Interviewer: The target is the tRNA-binding domain of methionine–tRNA ligase from Methanosarcina acetivorans: DFAKLDIRVGKVLFVEPVKKSRKLLRVEVDIGEEKPRQLVAGMASYYTSEELVGKYVVVLANLKPAKLCGVESNGMMLAADDGGAIVAALMPDKEIKPGSRIR

The starting design is a 74-residue minibinder: MSLIERFIKELAEKGYIEDDEMTIDDLRGAMENVMGFSDKEVQKMLARQVVNMMAKDDKYVNPMMDIFDKLLNQ

Structure prediction before any mutation:
Amino acid sequence: DFAKLDIRVGKVLFVEPVKKSRKLLRVEVDIGEEKPRQLVAGMASYYTSEELVGKYVVVLANLKPAKLCGVESNGMMLAADDGGAIVAALMPDKEIKPGSRIR
Amino acid sequence: MSLIERFIKELAEKGYIEDDEMTIDDLRGAMENVMGFSDKEVQKMLARQVVNMMAKDDKYVNPMMDIFDKLLNQ
């Protein structure tokens, strides 16, 4: 009963810290849908808001809504980590259309 | 007790997450998404993203994942 992963490139449009969290960012991302998606990402220790805005990131899009520190997240921004010390967002090395699928 | 409830209980007992109603409820919902996939390697990958967001301290991420992996395999 394996669910198919829906992974897309998204362009980060807006980032702000989540209130009462030192780790979480609220991110609005264009993944090729009519409206941007709101995500919550654990990137605040690794990225400033300014560093992420305008970047292309990789988004898992077929998750049900969930809340993180009370803020709704409609997907997951994918990252690599080196065993917990450093977390790095996945980004394509070239610009590509928001909504492009990872195959 | 479900895998998700056992996971949450142990994390809270060990002090790896904040032990408050909001954190517990948020973690439960996030892990329900993770467990909606059937492939264990996908579940572990996604669980790591969740624990990275929820751990009180980054040093707890690996111990939290050890607990998840143990529960997944039994």

Where does it sit?

Designer: Across strands and loops where the target's hydrophobic Leu24, Leu68 and Met76 mix with charged residues such as Lys23 and Asp81. Every structure and outcome here is a computed prediction, with no lab measurement behind it.

Interviewer: Before I order N33Q+M53Y, does it hurt binding?

Designer: Yes, predicted binding suffers badly. The binder's Asn33, in helix 2, hydrogen-bonds to the target's Lys64 backbone, while its Met53, in helix 3, nestles against target Leu24, Ala41 and Leu68. The edited design has no reliable pose, so neither edit can be singled out.

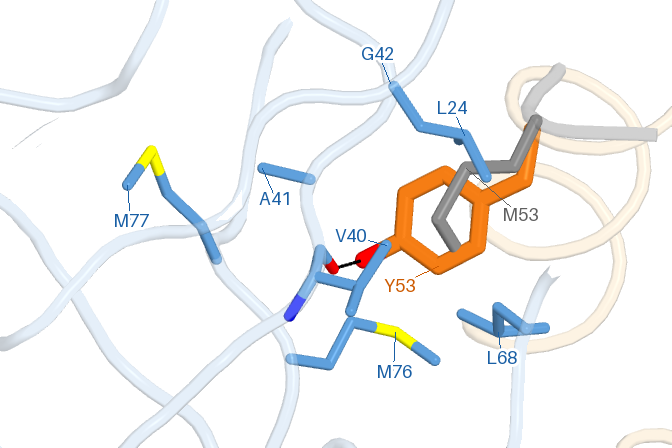
M53Y near target Leu24, Ala41 and Leu68, with the old side chain gray, the new one orange and target residues blue. Dashes in these pictures mark polar contacts in a single prediction; some don't hold up in repeat predictions, and the text doesn't count them.

Interviewer: Suppose V50L is introduced instead. What happens?

Designer: Predicted binding improves, making this the running best. The helix 3 side chain goes from grazing target Met76 to grazing Leu68, and binder Asn33 loses contact with target Leu63. Those shifts don't explain the gain.

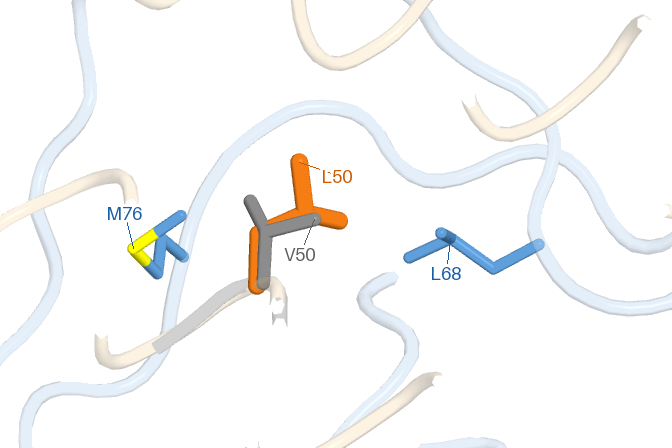
V50L with target Leu68 and Met76.

Interviewer: With V50L kept, tell me what A30V+D58E does to affinity.

Designer: Lowers it, in the prediction. Binder Val30 meets target Leu68 more fully than alanine does. In helix 4, Glu58 trades aspartate's salt bridge to target Lys23 and hydrogen bond to Tyr46 for contact with Gly84 and Ala85. Binder Asp26 also loses target Lys67 and Gly70. The lost polar bonds may outweigh the added packing.

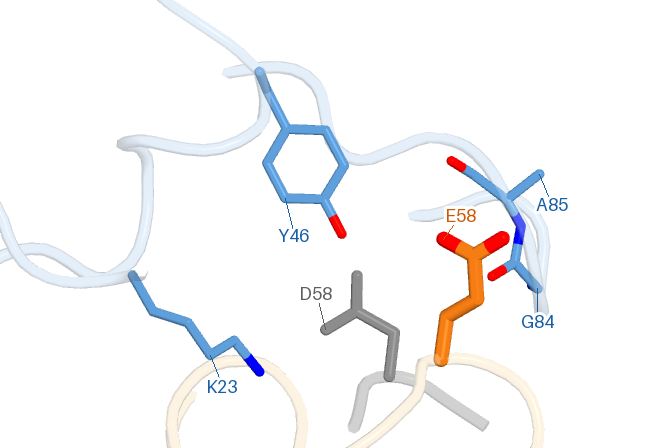
D58E with target Lys23, Tyr46, Gly84 and Ala85.

Interviewer: Does M54L hurt binding?

Designer: No, it's predicted to be essentially neutral, and isn't kept. Leucine in helix 3 rests against target Leu68, which methionine only brushes, to no evident benefit.

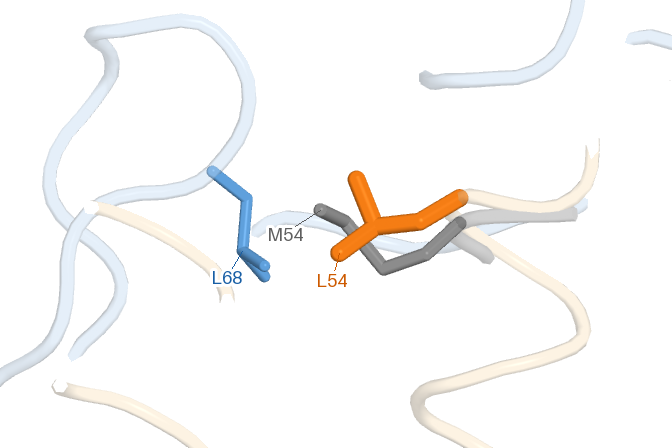
M54L beside target Leu68.

Interviewer: Suppose Q49H+N52F goes in?

Designer: Binding is predicted to improve, and both helix 3 edits join V50L in the running best. His49 keeps glutamine's contact with target Met76 and hydrogen bond to the Ala79 backbone, and adds Leu78. Phe52 retains a backbone hydrogen bond to target Lys23 and lays its ring against Asp81 and Val87. Extra packing with hydrogen bonds intact plausibly helps, though either edit could be responsible.

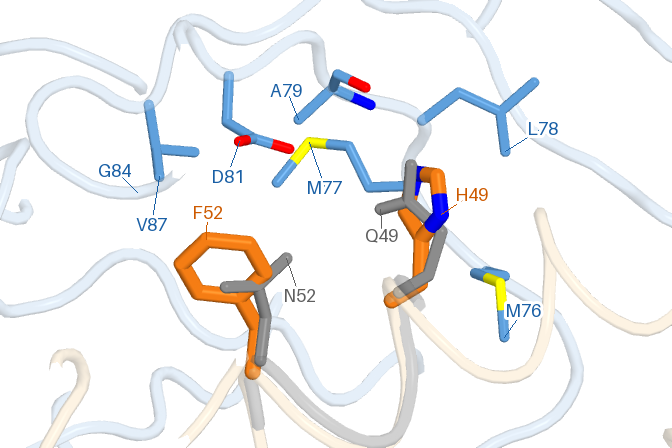
Q49H+N52F with target Met76, Leu78, Ala79, Asp81 and Val87.

Interviewer: On that design, what does N33V do to affinity?

Designer: Lowers the predicted affinity. Valine touches target Leu63 and Lys64, but its nonpolar side chain cannot replace asparagine's hydrogen bond to the Lys64 backbone, which probably explains the drop.

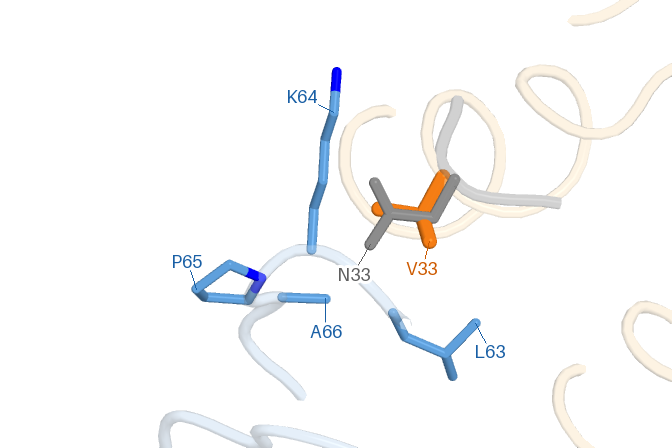
N33V with target Leu63 and Lys64.

Interviewer: Before M22E+G36K goes on the order sheet, does it hurt?

Designer: Yes, modelled binding suffers. In helix 2, Glu22 exchanges methionine's packing against target Cys69 for a salt bridge to Lys20. Binder Lys36 skims target Lys64, where glycine has no lasting contact, and binder Asp26 loses its bond to the target's Gly70 backbone. This design alone can't separate the edits.

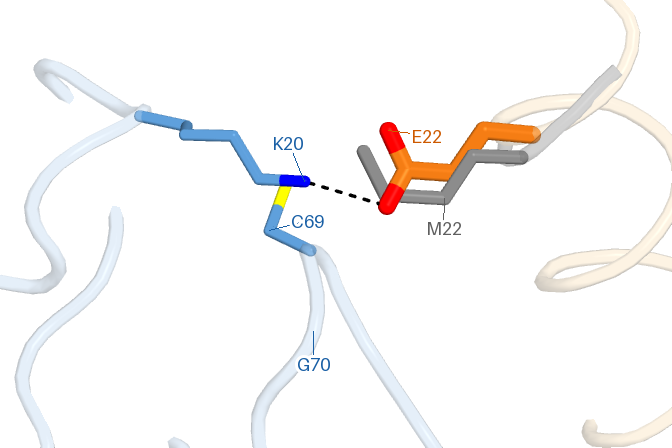
M22E with target Lys20, Cys69 and Gly70.

Interviewer: What would happen with H49Y?

Designer: Binding is expected to weaken sharply. Tyrosine keeps target Met76 but loses Leu78 and the Ala79 backbone bond. Glutamine and histidine both make that bond, so the larger ring probably can't put a polar group in the same place.

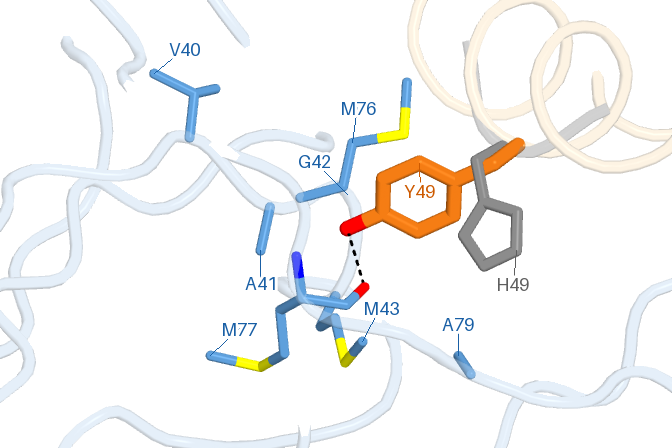
H49Y with target Met76, Met77 and Ala79.

Interviewer: Tell me what A55K does to affinity.

Designer: Lowers it greatly, as modelled. Ala55, in a binder loop, hydrogen-bonds through its backbone to target Lys23. Lysine merely grazes that residue, and binder Asp26 lets go of target Gly70. Added bulk or like charge may displace the loop.

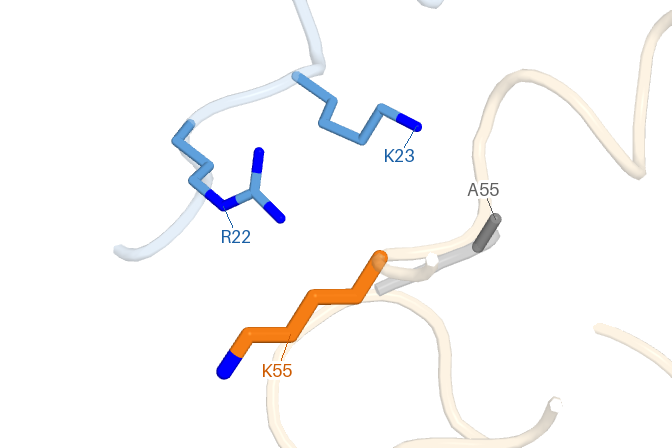
A55K with target Arg22 and Lys23.

Interviewer: Does G36K alone hurt?

Designer: Yes, predicted binding suffers. Lysine puts a positive charge near target Lys64, suggesting repulsion, even though binder Phe52 gains contact with target Gly84.

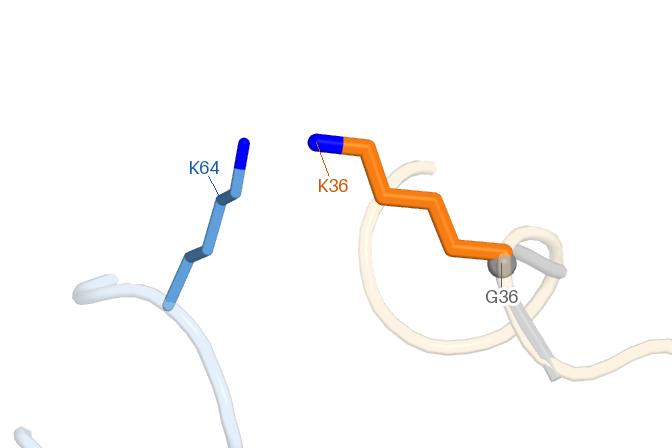
G36K beside target Lys64.

Interviewer: Suppose the design carries M22E+M54I?

Designer: Computed binding weakens. Binder Glu22 gives up target Cys69, pairs with Lys20 and bonds to the Gly70 backbone, while binder Asp26 loses its own bond there. Binder Ile54 only brushes target Lys23 and Leu68. The new bonds apparently don't repay the losses.

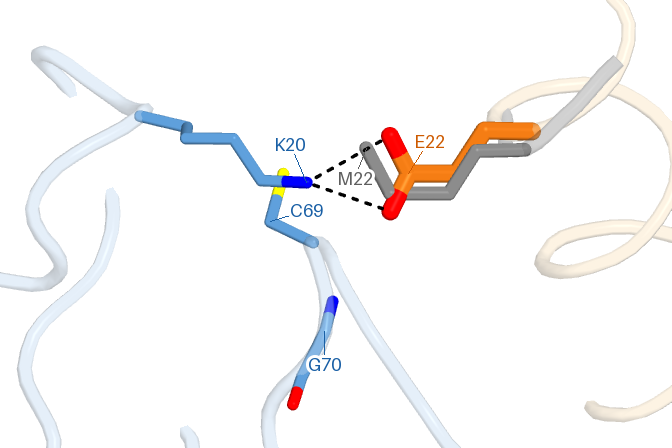
M22E near target Lys20, Cys69 and Gly70.

Interviewer: What does S38K+M54I do to affinity?

Designer: Leaves it about unchanged in the prediction, so the running best stands. Binder loop position 38 loses a faint touch on target Asp1, and isoleucine grazes target Leu68 much as methionine does.

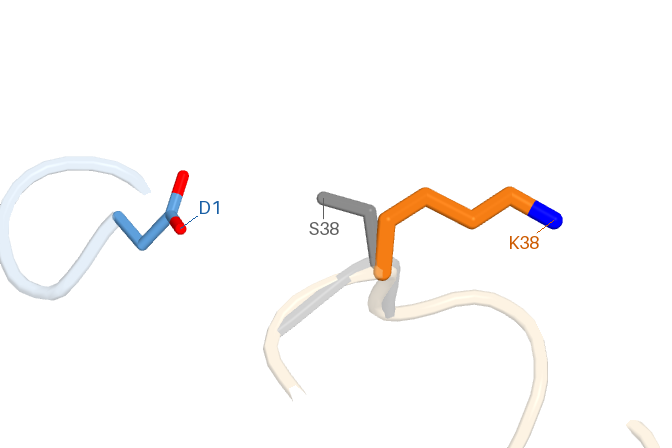
S38K with target Asp1.

Interviewer: Before I order M22Q+D39E, does it hurt?

Designer: Yes, predicted binding suffers severely. Binder Gln22 only skims target Cys69 and Gly70, and loop position 39 has no stable contact either way. Binder Phe52 gains target Gly84, but His49 loses target Leu78 and the Ala79 bond, suggesting a disturbance beyond the edited positions.

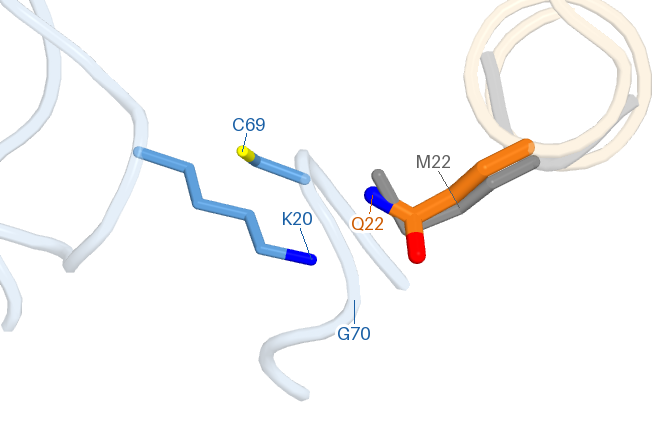
M22Q with target Lys20, Cys69 and Gly70.

Interviewer: Suppose M22E comes by itself?

Designer: Modelled binding weakens. The salt bridge to target Lys20 again replaces packing against Cys69. Binder Asp26 loses target Gly70, and binder Leu46 loses target Leu60. Methionine's nonpolar contact seems to seat the binder better than a charge pair does.

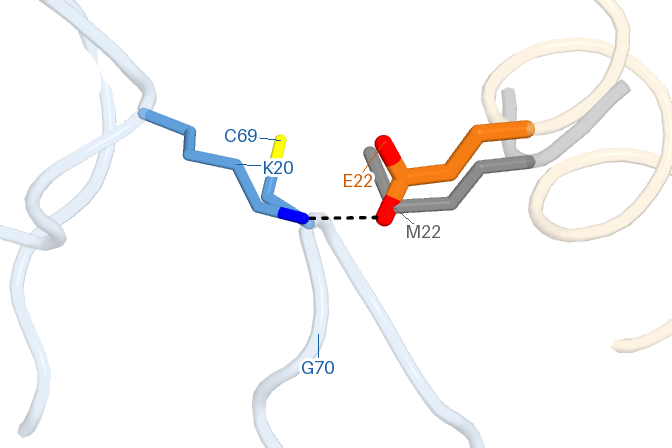
M22E alongside target Lys20, Cys69 and Gly70.

Interviewer: Tell me what D26F+D58A does to affinity.

Designer: Lowers it steeply, by prediction. In helix 2, Phe26 lies against target Ala66 and Leu68 but cannot make aspartate's bonds to the Cys69 and Gly70 backbone. Binder Ala58 touches target Gly84, forfeiting Lys23 and Tyr46. Packing grows elsewhere too, yet seems a poor substitute for these polar links.

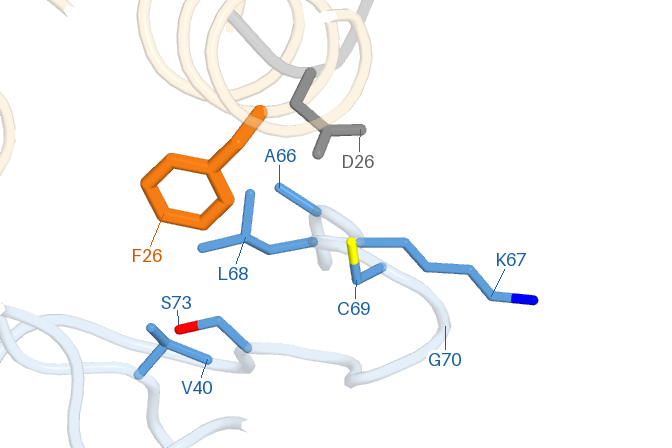
D26F with target Ala66, Leu68, Cys69 and Gly70.

Interviewer: Does V42L hurt binding?

Designer: Yes, it's predicted to. Both side chains rest against target Leu5 from helix 3, so the contacts don't show why.

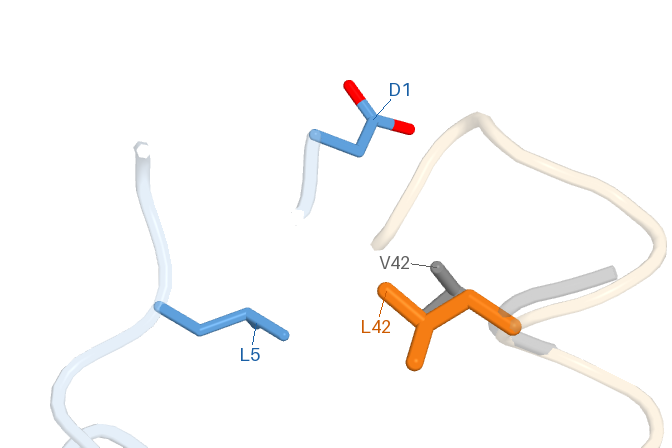
V42L with target Asp1 and Leu5.

Interviewer: What would happen with A30I?

Designer: Binding is expected to weaken. Alanine skims target Ala66 and Leu68, whereas isoleucine presses on Leu68. Binder Glu18 and Glu21 gain target Arg22 and Ser21 respectively, but binder Met22 moves from target Cys69 to Leu68, and Asp26 loses target Gly70. The bulk may shift helix 2.

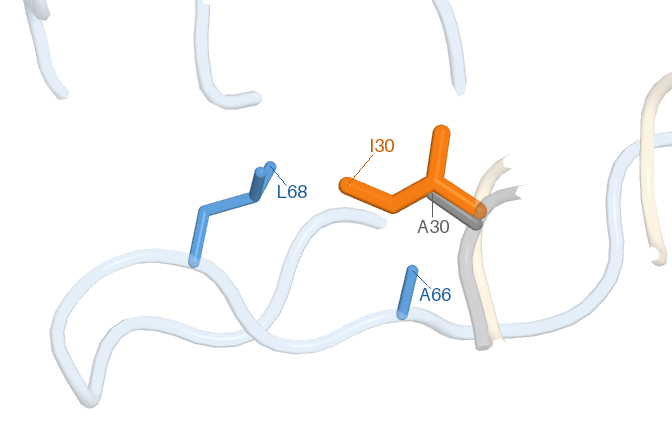
A30I with target Ala66 and Leu68.

Interviewer: What does H49Q+F52S do to affinity?

Designer: Lowers the computed affinity. Binder Gln49 bonds to the backbone of target Met77 and Ala79 but loses Leu78. Binder Ser52 keeps the backbone bond to target Lys23 but loses Asp81 and Val87. Reduced packing is the likely cost.

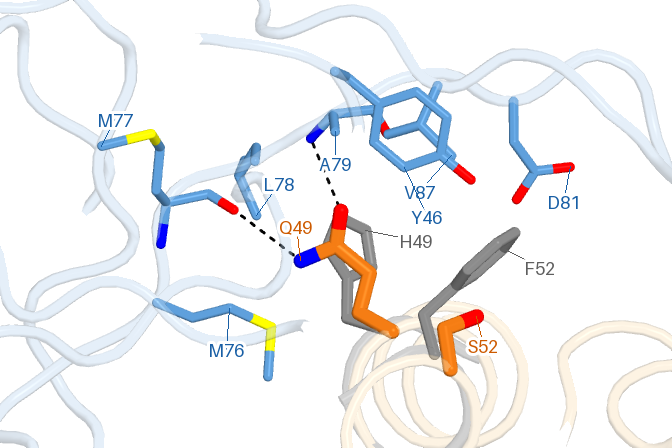
H49Q+F52S with target Met77, Leu78, Ala79, Asp81 and Val87.

Interviewer: Before I order A30M+M53L, does it hurt?

Designer: Yes, predicted binding suffers heavily. Binder Met30 leans on target Ala66, while Leu53 keeps target Leu24 and Ala41 but loses Val40 and Leu68. Binder Phe52 gains target Gly84, and Asp26 again loses target Gly70. Crowding at position 30, leucine's shorter reach or both could be responsible.

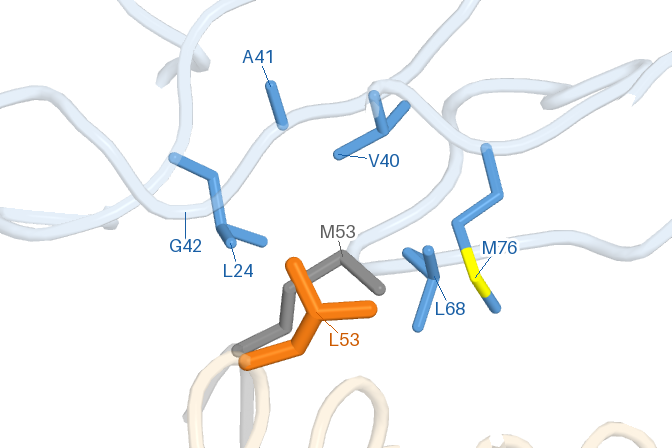
M53L with target Leu24, Val40, Ala41 and Leu68.

Interviewer: Which design is best overall?

Designer: Q49H+V50L+N52F, predicted to bind far better than the start, with a confidently modelled interface: MSLIERFIKELAEKGYIEDDEMTIDDLRGAMENVMGFSDKEVQKMLARHLVFMMAKDDKYVNPMMDIFDKLLNQ

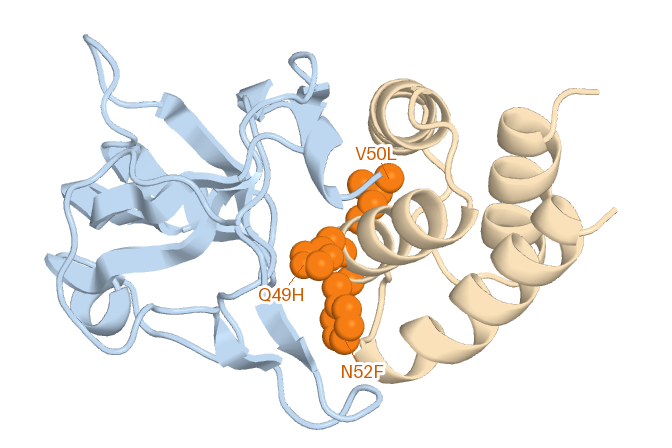
The final complex, with the target pale blue, the binder pale orange and the Q49H+V50L+N52F side chains as orange spheres.

Interviewer: So what does this target want from a binder?

Designer: The predictions favor packing that leaves hydrogen bonds intact. On binder helix 3, that means His49 reaching the target's Ala79 backbone together with aromatic Phe52, plus leucine at 50, valine at 42 and flexible Met53 among target Leu24, Val40, Ala41 and Leu68.

On helix 2, they favor nonpolar Met22 against target Cys69, a small residue at 30, and Asp26 and Asn33 bonding to the target's backbone. Binder Ala55 and acidic Asp58 hold target Lys23. The case for positions 26, 53 and 58 rests on contacts and paired edits, so it is less direct.

Binder positions 38 and 54 appear tolerant. The predictions disfavor tyrosine at 49, glutamate at 22, bulk at 30, and lysine at 36 or 55, beside the target's own lysines.